# Varying a minibinder against an FkbM methyltransferase domain protein

The target was a methyltransferase FkbM domain-containing protein from Bacteria candidate phyla.

Target sequence: MLASSAQLGKYEQALYYEIFIKEEYRIAKPTIKNAKTIFDIGGHLGFFSERCLSLNPHLQLHYFEPFDALFQQAKIRLQDFAPQITFNPFAIASSTGTATFTFNASKTMQSSKAASFLNPAGIPQQIHTQSLNQYIKEQKIGSIDLVKLDIEGMEFEVLFALEPATRSCIKTLLCEVHLLTKSEAAQFPHLQSLLSTHFAQITRLPSPYNSKINLCFCQNPL

Starting binder sequence: MKPRLIIKFNKKKKTVTLKVTMPDGEELTYIIDENTSDEEISEIIKKVDKILYENGDVLPFITLEEYESMSKEEKEKEFEKLKNQFKSFLNN

A model of the two together, with the target as the first chain:
Amino acid sequence: MLASSAQLGKYEQALYYEIFIKEEYRIAKPTIKNAKTIFDIGGHLGFFSERCLSLNPHLQLHYFEPFDALFQQAKIRLQDFAPQITFNPFAIASSTGTATFTFNASKTMQSSKAASFLNPAGIPQQIHTQSLNQYIKEQKIGSIDLVKLDIEGMEFEVLFALEPATRSCIKTLLCEVHLLTKSEAAQFPHLQSLLSTHFAQITRLPSPYNSKINLCFCQNPL
Amino acid sequence: MKPRLIIKFNKKKKTVTLKVTMPDGEELTYIIDENTSDEEISEIIKKVDKILYENGDVLPFITLEEYESMSKEEKEKEFEKLKNQFKSFLNN
Repeated sequence: MLASSAQLGKYEQALYYEIFIKEEYRIAKPTIKNAKTIFDIGGHLGFFSERCLSLNPHLQLHYFEPFDALFQQAKIRLQDFAPQITFNPFAIASSTGTATFTFNASKTMQSSKAASFLNPAGIPQQIHTQSLNQYIKEQKIGSIDLVKLDIEGMEFEVLFALEPATRSCIKTLLCEVHLLTKSEAAQFPHLQSLLSTHFAQITRLPSPYNSKINLCFCQNPL
Repeated sequence: MKPRLIIKFNKKKKTVTLKVTMPDGEELTYIIDENTSDEEISEIIKKVDKILYENGDVLPFITLEEYESMSKEEKEKEFEKLKNQFKSFLNN
């Protein structure tokens, strides 16, 4: 057992929740409280999912995490809510299949802590993927009140691959956008143009730890 | 403690709003719209940049290490990129 498979350490988990999850997601709290369906894409240790379910005990949640160690810990964390959760042991990506993925510490603070736990040497890993378009069709989902998308730099590919019907299902998007490379930075205006087609308001919150990582909260206020 | 920058893009109002929340809770708000000239946008960006840097922070897309290693000309190029992003949104 990896030094107790349960553990990034209780102190580290509590500190991470207090500093990053509560702070990062404060803007989405009204949306979470009123949601019927939330997608937690890149759910990691399940902190966001747990917060959502504690704020809204009637929520139906779809959780996505391709890395088994994180997935199993999140299932333990969320076990009291399990009837409300669809657990998906795969990544949402631009296409259905397999991919090679390496967590990169410079991409997010949350991912850097998970990367040291899951892959301390930074070794690439094969993961299973499914397109969001395919998932929505197979699950017969008509509406998603909030999609949280935090998938370690693949956000552009996923968002650009969304079909119009899928985009229409998403009422609010909370997306961690990685602008770490020149290519990512150059693509951001195109992403913003796409998002502006479907959302009337986009709020951009740069990370206090890396201003090249931005949380984008996309909504249609009344 | 660092200030907090929020950038809000509002399609209905056709505005880009930069809000800086200082550690003491003071909020500074700068609004850019269709009538804001290129020079005014550049002045707003430079003003926000100064506020952030004086308090140990930087504009988006730049790390503090990168910022401190940049020439004045390189910083101006980054300011121009940000201005162009705002203009692209406003002209959509």

All structures and effects on binding were computed rather than measured, and are best read as plausible estimates.

## Design 1: L59T+F61Q

Binder loop residues L59 and F61 both made backbone hydrogen bonds to target S211, and F61 also rested against target L179 and R204. The design came out far behind the starting binder in the prediction, with no reliable placement on the target. Polar glutamine may have been a poor substitute for a ring beside L179, although L59T could also have contributed.

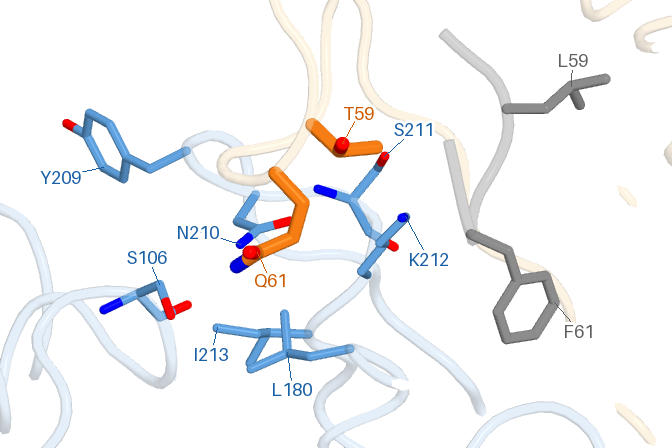
L59T+F61Q laid onto the earlier pose near target Y209, S211 and K212, with old side chains gray, new ones orange and target residues blue. In every panel, a dashed line is a polar contact in that particular model; the description keeps to bonds found in a majority of the models.

## Design 2: L5F+E66R

L5, in the binder's first strand, grazed target R204, L205 and P206, while E66, in its second helix, formed a salt bridge with target K212. This pair underperformed the start in silico, and its position was uncertain. Arginine would have put a positive charge near K212, a plausible penalty that could not be separated from the added bulk at position 5.

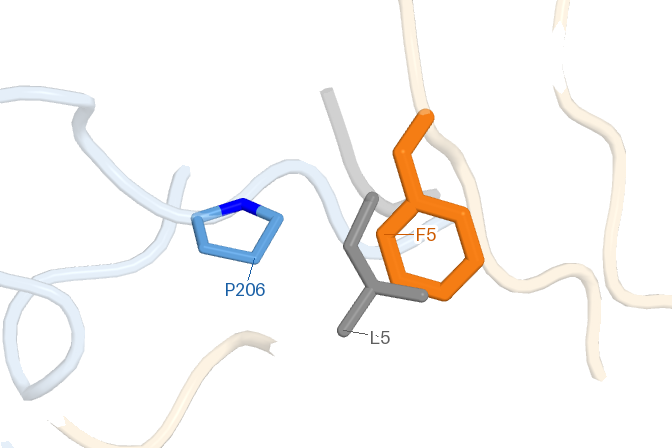
L5F beside target P206.

## Design 3: I62P+F89Y

The backbone of binder loop residue I62 hydrogen-bonded to target S211. F89, in the third helix, only brushed target Q192 and S196. The result was a large predicted loss, without a dependable pose. Proline lacks an amide hydrogen and restricts the backbone, so it may have disrupted the S211 bond.

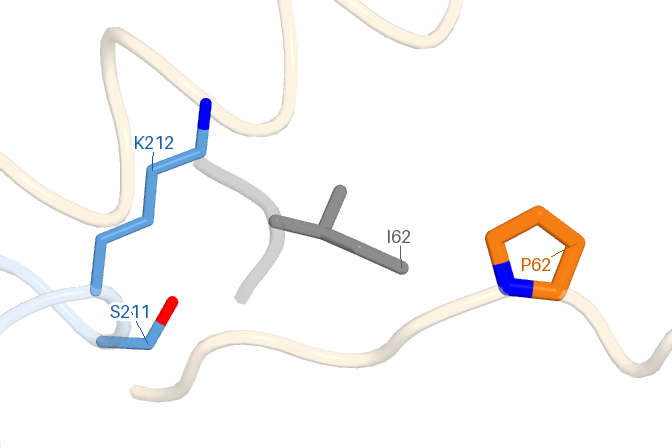
I62P overlaid on the earlier pose, with target S211 and K212.

## Design 4: K8G+F89M

Binder K8 lay against Q201 on a target strand, and F89 sat at the fringe of the interface. The design fell behind the running best in the prediction, leaving its contacts unclear. Glycine removes side-chain packing and tends to loosen strands, which may have mattered alongside the loss of the ring at 89.

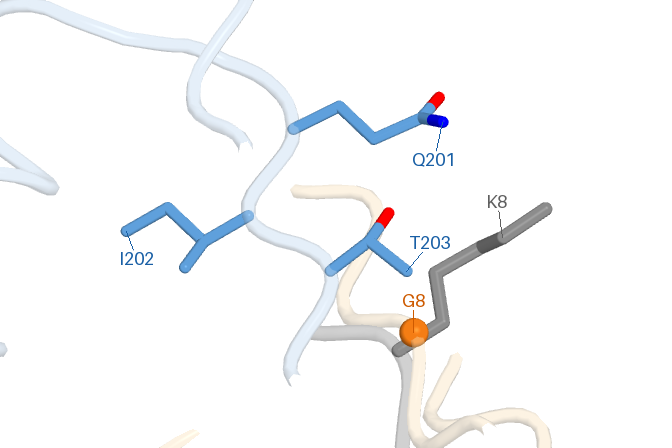
K8G opposite target Q201, I202 and T203.

## Design 5: L5I+I62Y

Binder L5 had only glancing contact with target R204 to P206, and I62 held target S211 through its backbone. In silico, the variant underperformed by a wide margin. No trustworthy pose emerged to explain why, though either change in side-chain shape could have disturbed the binder's own packing.

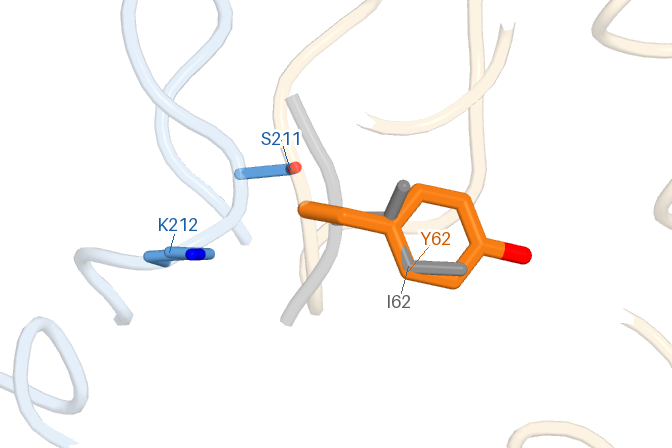
I62Y placed on the earlier pose near target S211 and K212.

## Design 6: E66D+F89S

Binder E66 paired with target K212, while F89 lightly touched the target helix bearing Q192 and S196. A large predicted loss followed, and the complex was poorly defined. Aspartate kept the charge but perhaps lacked the reach, and small, polar serine may have left a gap where the ring had been.

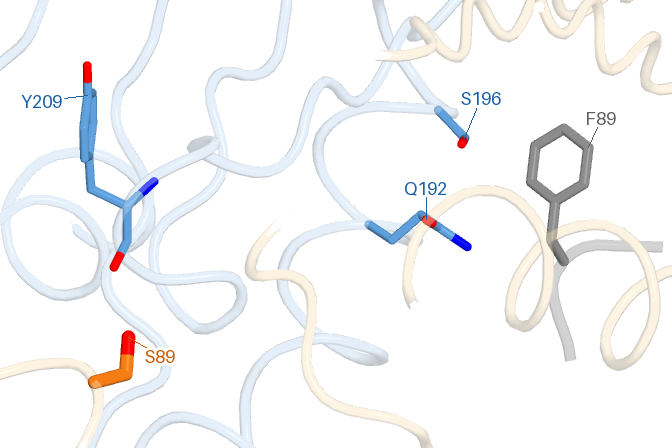
F89S superimposed on the earlier pose, with target Q192, S196 and Y209.

## Design 7: F61Y+E66L

Binder F61 nestled against target L179 and R204, and E66 supplied the charge partner for target K212. The design came out behind the start in the prediction, with no settled placement. Leucine could not form the salt bridge, and the tyrosine hydroxyl may have fitted poorly near L179.

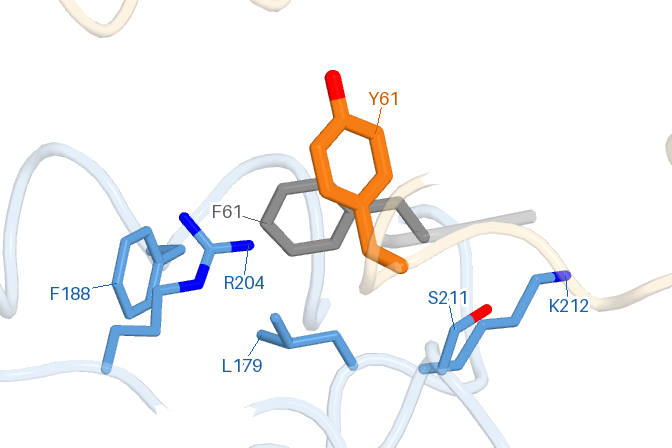
F61Y laid onto the earlier pose among target L179, F188, R204, S211 and K212.

## Design 8: K8I+L59Y

Binder K8 touched target Q201, and the L59 backbone bonded to target S211. This combination far outperformed the start in silico and became the running best, so both mutations were carried forward.

I8 packed against both Q201 and T203 of the target. Y59 only skimmed S211, and binder P60 lost its packing with target P206. Isoleucine is branched at its beta carbon and favors strands, so it probably suited this strand pairing while covering more target surface. The contacts pointed toward K8I, but neither mutation was tested alone.

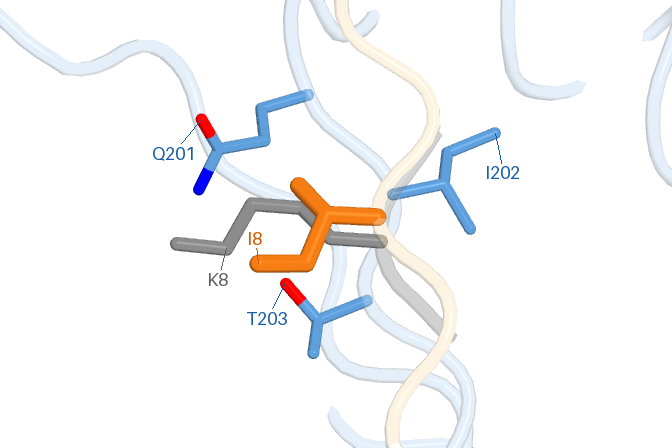
K8I across from target Q201, I202 and T203.

## Design 9: F9D+F61Y

In the running best, strand residue F9 leaned on target Q192 and shared a backbone hydrogen bond with target I202. Binder F61 now only grazed target R204, S211 and K212. The predicted loss was large, and no reliable pose remained. Aspartate is short, charged and a poor strand former, so it may have undermined both roles of F9.

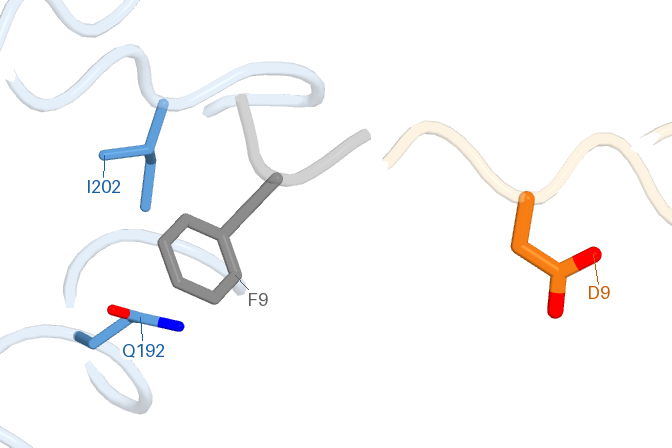
F9D overlaid on the earlier pose beside target Q192 and I202.

## Design 10: F9R+P60W

Binder F9 contacted target Q192 and I202, while loop residue P60 lay loosely near target residues including P206 and S211. The variant finished far behind in the prediction and could not be placed with confidence. A charge at position 9 may have been unwelcome, or bulky tryptophan may have reshaped the loop.

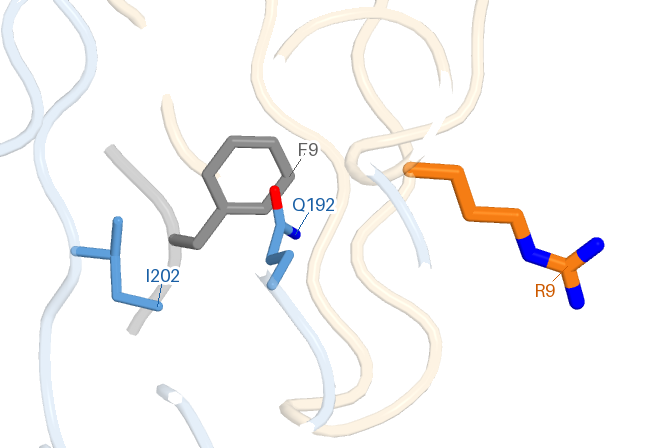
F9R set on the earlier pose, with target Q192 and I202.

## Design 11: F9N+F61Y

The binder's F9 ring met target Q192, whereas F61 made only faint contacts around target R204. This design also underperformed heavily in silico, with an uncertain pose. Asparagine is neutral, hinting that losing the hydrophobic ring at 9 mattered beyond any charge effect. However, every design containing F61Y had also fallen behind.

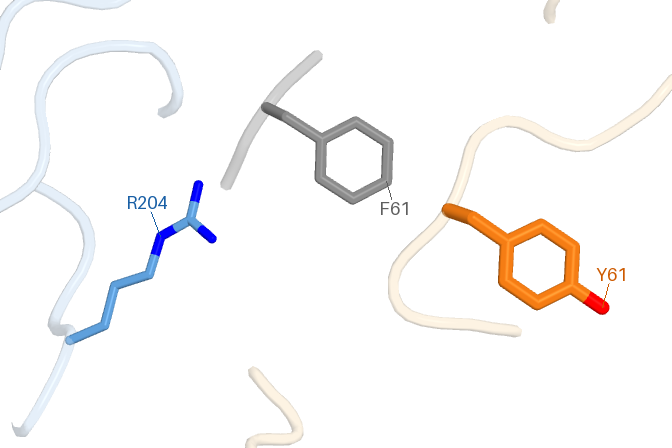
F61Y superimposed on the earlier pose next to target R204.

## Design 12: F9D+N10Y

Binder F9 engaged target Q192 and I202, and its neighbor N10 hydrogen-bonded to target Q201. Changing both brought a large predicted loss and no dependable contacts. Position 9 was the common thread with designs 9 to 11, suggesting that phenylalanine supported this end of the strand, although it was never changed alone.

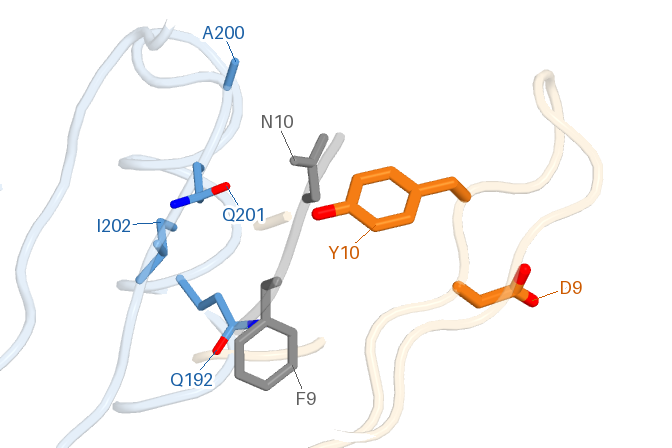
F9D+N10Y laid onto the earlier pose near target Q192, A200, Q201 and I202.

## Design 13: I8K+E68A

Binder I8 covered target Q201 and T203, while E68, in the second helix, had no consistent target contact. The design came out far behind the running best in the prediction, with its placement unresolved. Since Y59 was still present, this supported a role for I8, though E68A might have acted through the binder's fold.

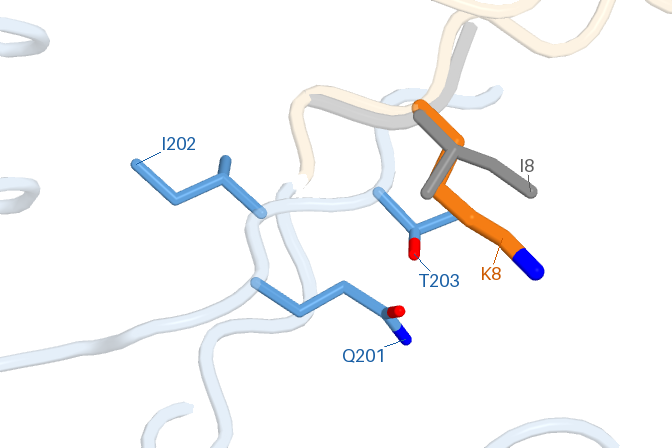
I8K facing target Q201, I202 and T203.

## Design 14: N10D+F61P

Binder N10 hydrogen-bonded to target Q201, and F61 brushed target R204, S211 and K212. The pair gave a predicted gain, and both mutations entered the running best.

D10 kept the Q201 bond. P61 packed against target L179 and K212 and made a backbone hydrogen bond to K212, while binder P60 regained its contact with target P206. Consecutive prolines may have held the loop in a shape that fitted the target, although the new charge at 10 could have helped too.

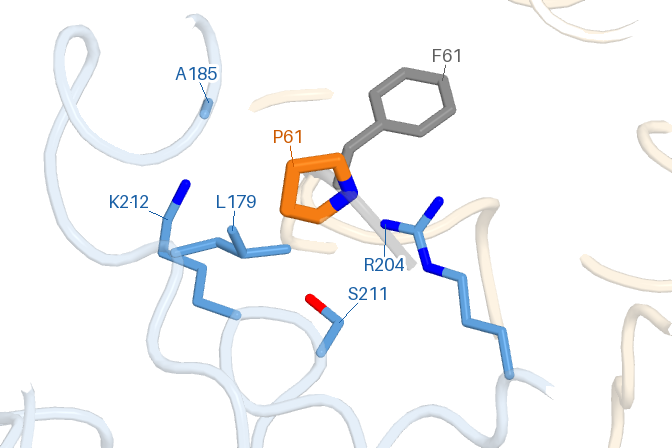
F61P among target L179, A185, R204, S211 and K212.

## Design 15: D10N+P60F

Binder D10 bonded to target Q201, and P60 rested on target P206. Against the new running best, the variant underperformed sharply in silico.

N10 retained the Q201 bond, and the F60 backbone bonded to target S211. However, binder P61 and T63 lost their hold on target K212, and binder R4 came close to the similarly charged target R26. Replacing the proline probably rearranged the loop, though a cost from D10N could not be excluded.

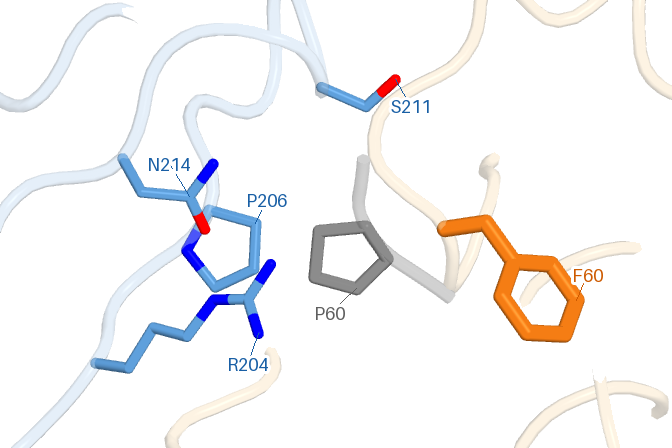
P60F near target R204, P206, S211 and N214.

## Design 16: P60E+T63Y

In the binder loop, P60 sat against target P206 and T63 against target K212. The outcome was a predicted loss.

The binder shifted, with E60 meeting target Y209 and Y63 meeting target N210. Binder P61 lost its contacts with target L179 and K212, and binder R4 again approached target R26. The new contacts apparently did not make up for the loop's earlier fit.

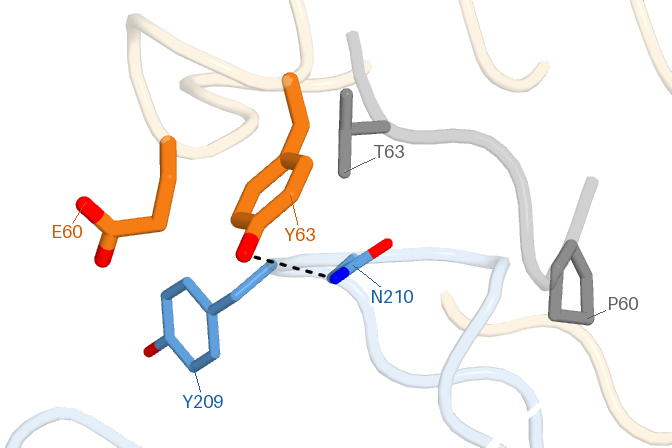
P60E+T63Y with target Y209 and N210, the old binder laid onto the new pose.

## Design 17: I6E+D57Q

Binder strand residue I6 packed against target L205, while loop residue D57 had no lasting target contact. The design outperformed the running best in silico and replaced it.

E6 formed a salt bridge with target R26 while lying against T203 and L205. Binder Q57 and K2 both gained contact with target P208. Binder R4 now packed against R26 despite their like charges, which E6 may have offset. The gain came even though binder P60 lost its P206 packing and P61 its K212 hydrogen bond. Glutamate plausibly suited position 6 by combining a nonpolar stem with a charged tip, but its effect was not separated from D57Q.

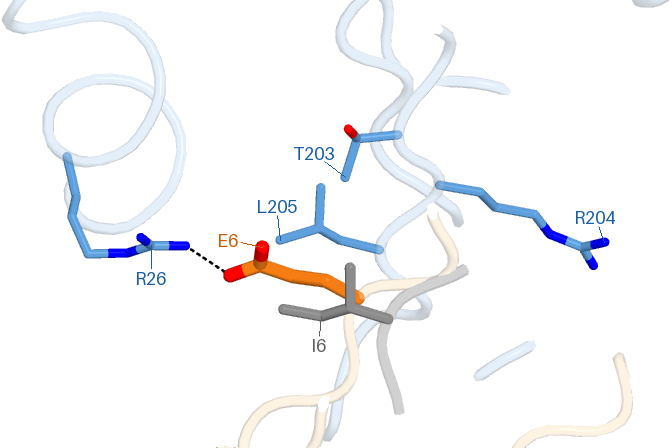
I6E with target R26, T203, R204 and L205.

## The best design and what the target favored

Design 17 was the overall best, far ahead of the start in the prediction and with a confidently modelled interface. It carried I6E+K8I+N10D+D57Q+L59Y+F61P.

Final binder sequence: MKPRLEIIFDKKKKTVTLKVTMPDGEELTYIIDENTSDEEISEIIKKVDKILYENGQVYPPITLEEYESMSKEEKEKEFEKLKNQFKSFLNN

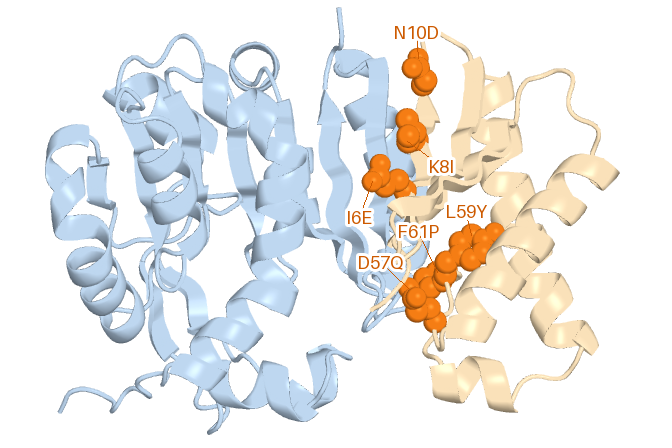
The whole final complex, with the target pale blue, the binder pale orange and side chains differing from the start as orange spheres.

The predictions favored a binder strand paired with the target's strand, through backbone hydrogen bonds from binder I7, F9 and K11 to target R204, I202 and A200, respectively. Along it, they favored glutamate at 6 for target R26, a branched hydrophobic residue at 8 over target Q201 and T203, and a hydrogen-bonding residue at 10 for Q201. Binder R4 kept its salt bridge with target E23. Phenylalanine seemed best retained at 9, although its final contact was through the backbone alone.

At the other patch, the predictions favored prolines at binder 60 and 61, with P61 against target L179 and the backbones of P60 and I62 bonded to target S211. Binder T63 and acidic E66 engaged target K212, while binder K2 and Q57 met target P208.

Because mutations came in pairs, the cautions remained inferences. The predictions disfavored designs with glycine or lysine at binder position 8, polar or charged residues at 9, glutamine or tyrosine at 61, or the tested replacements of L5, P60, I62, T63, E66 and F89.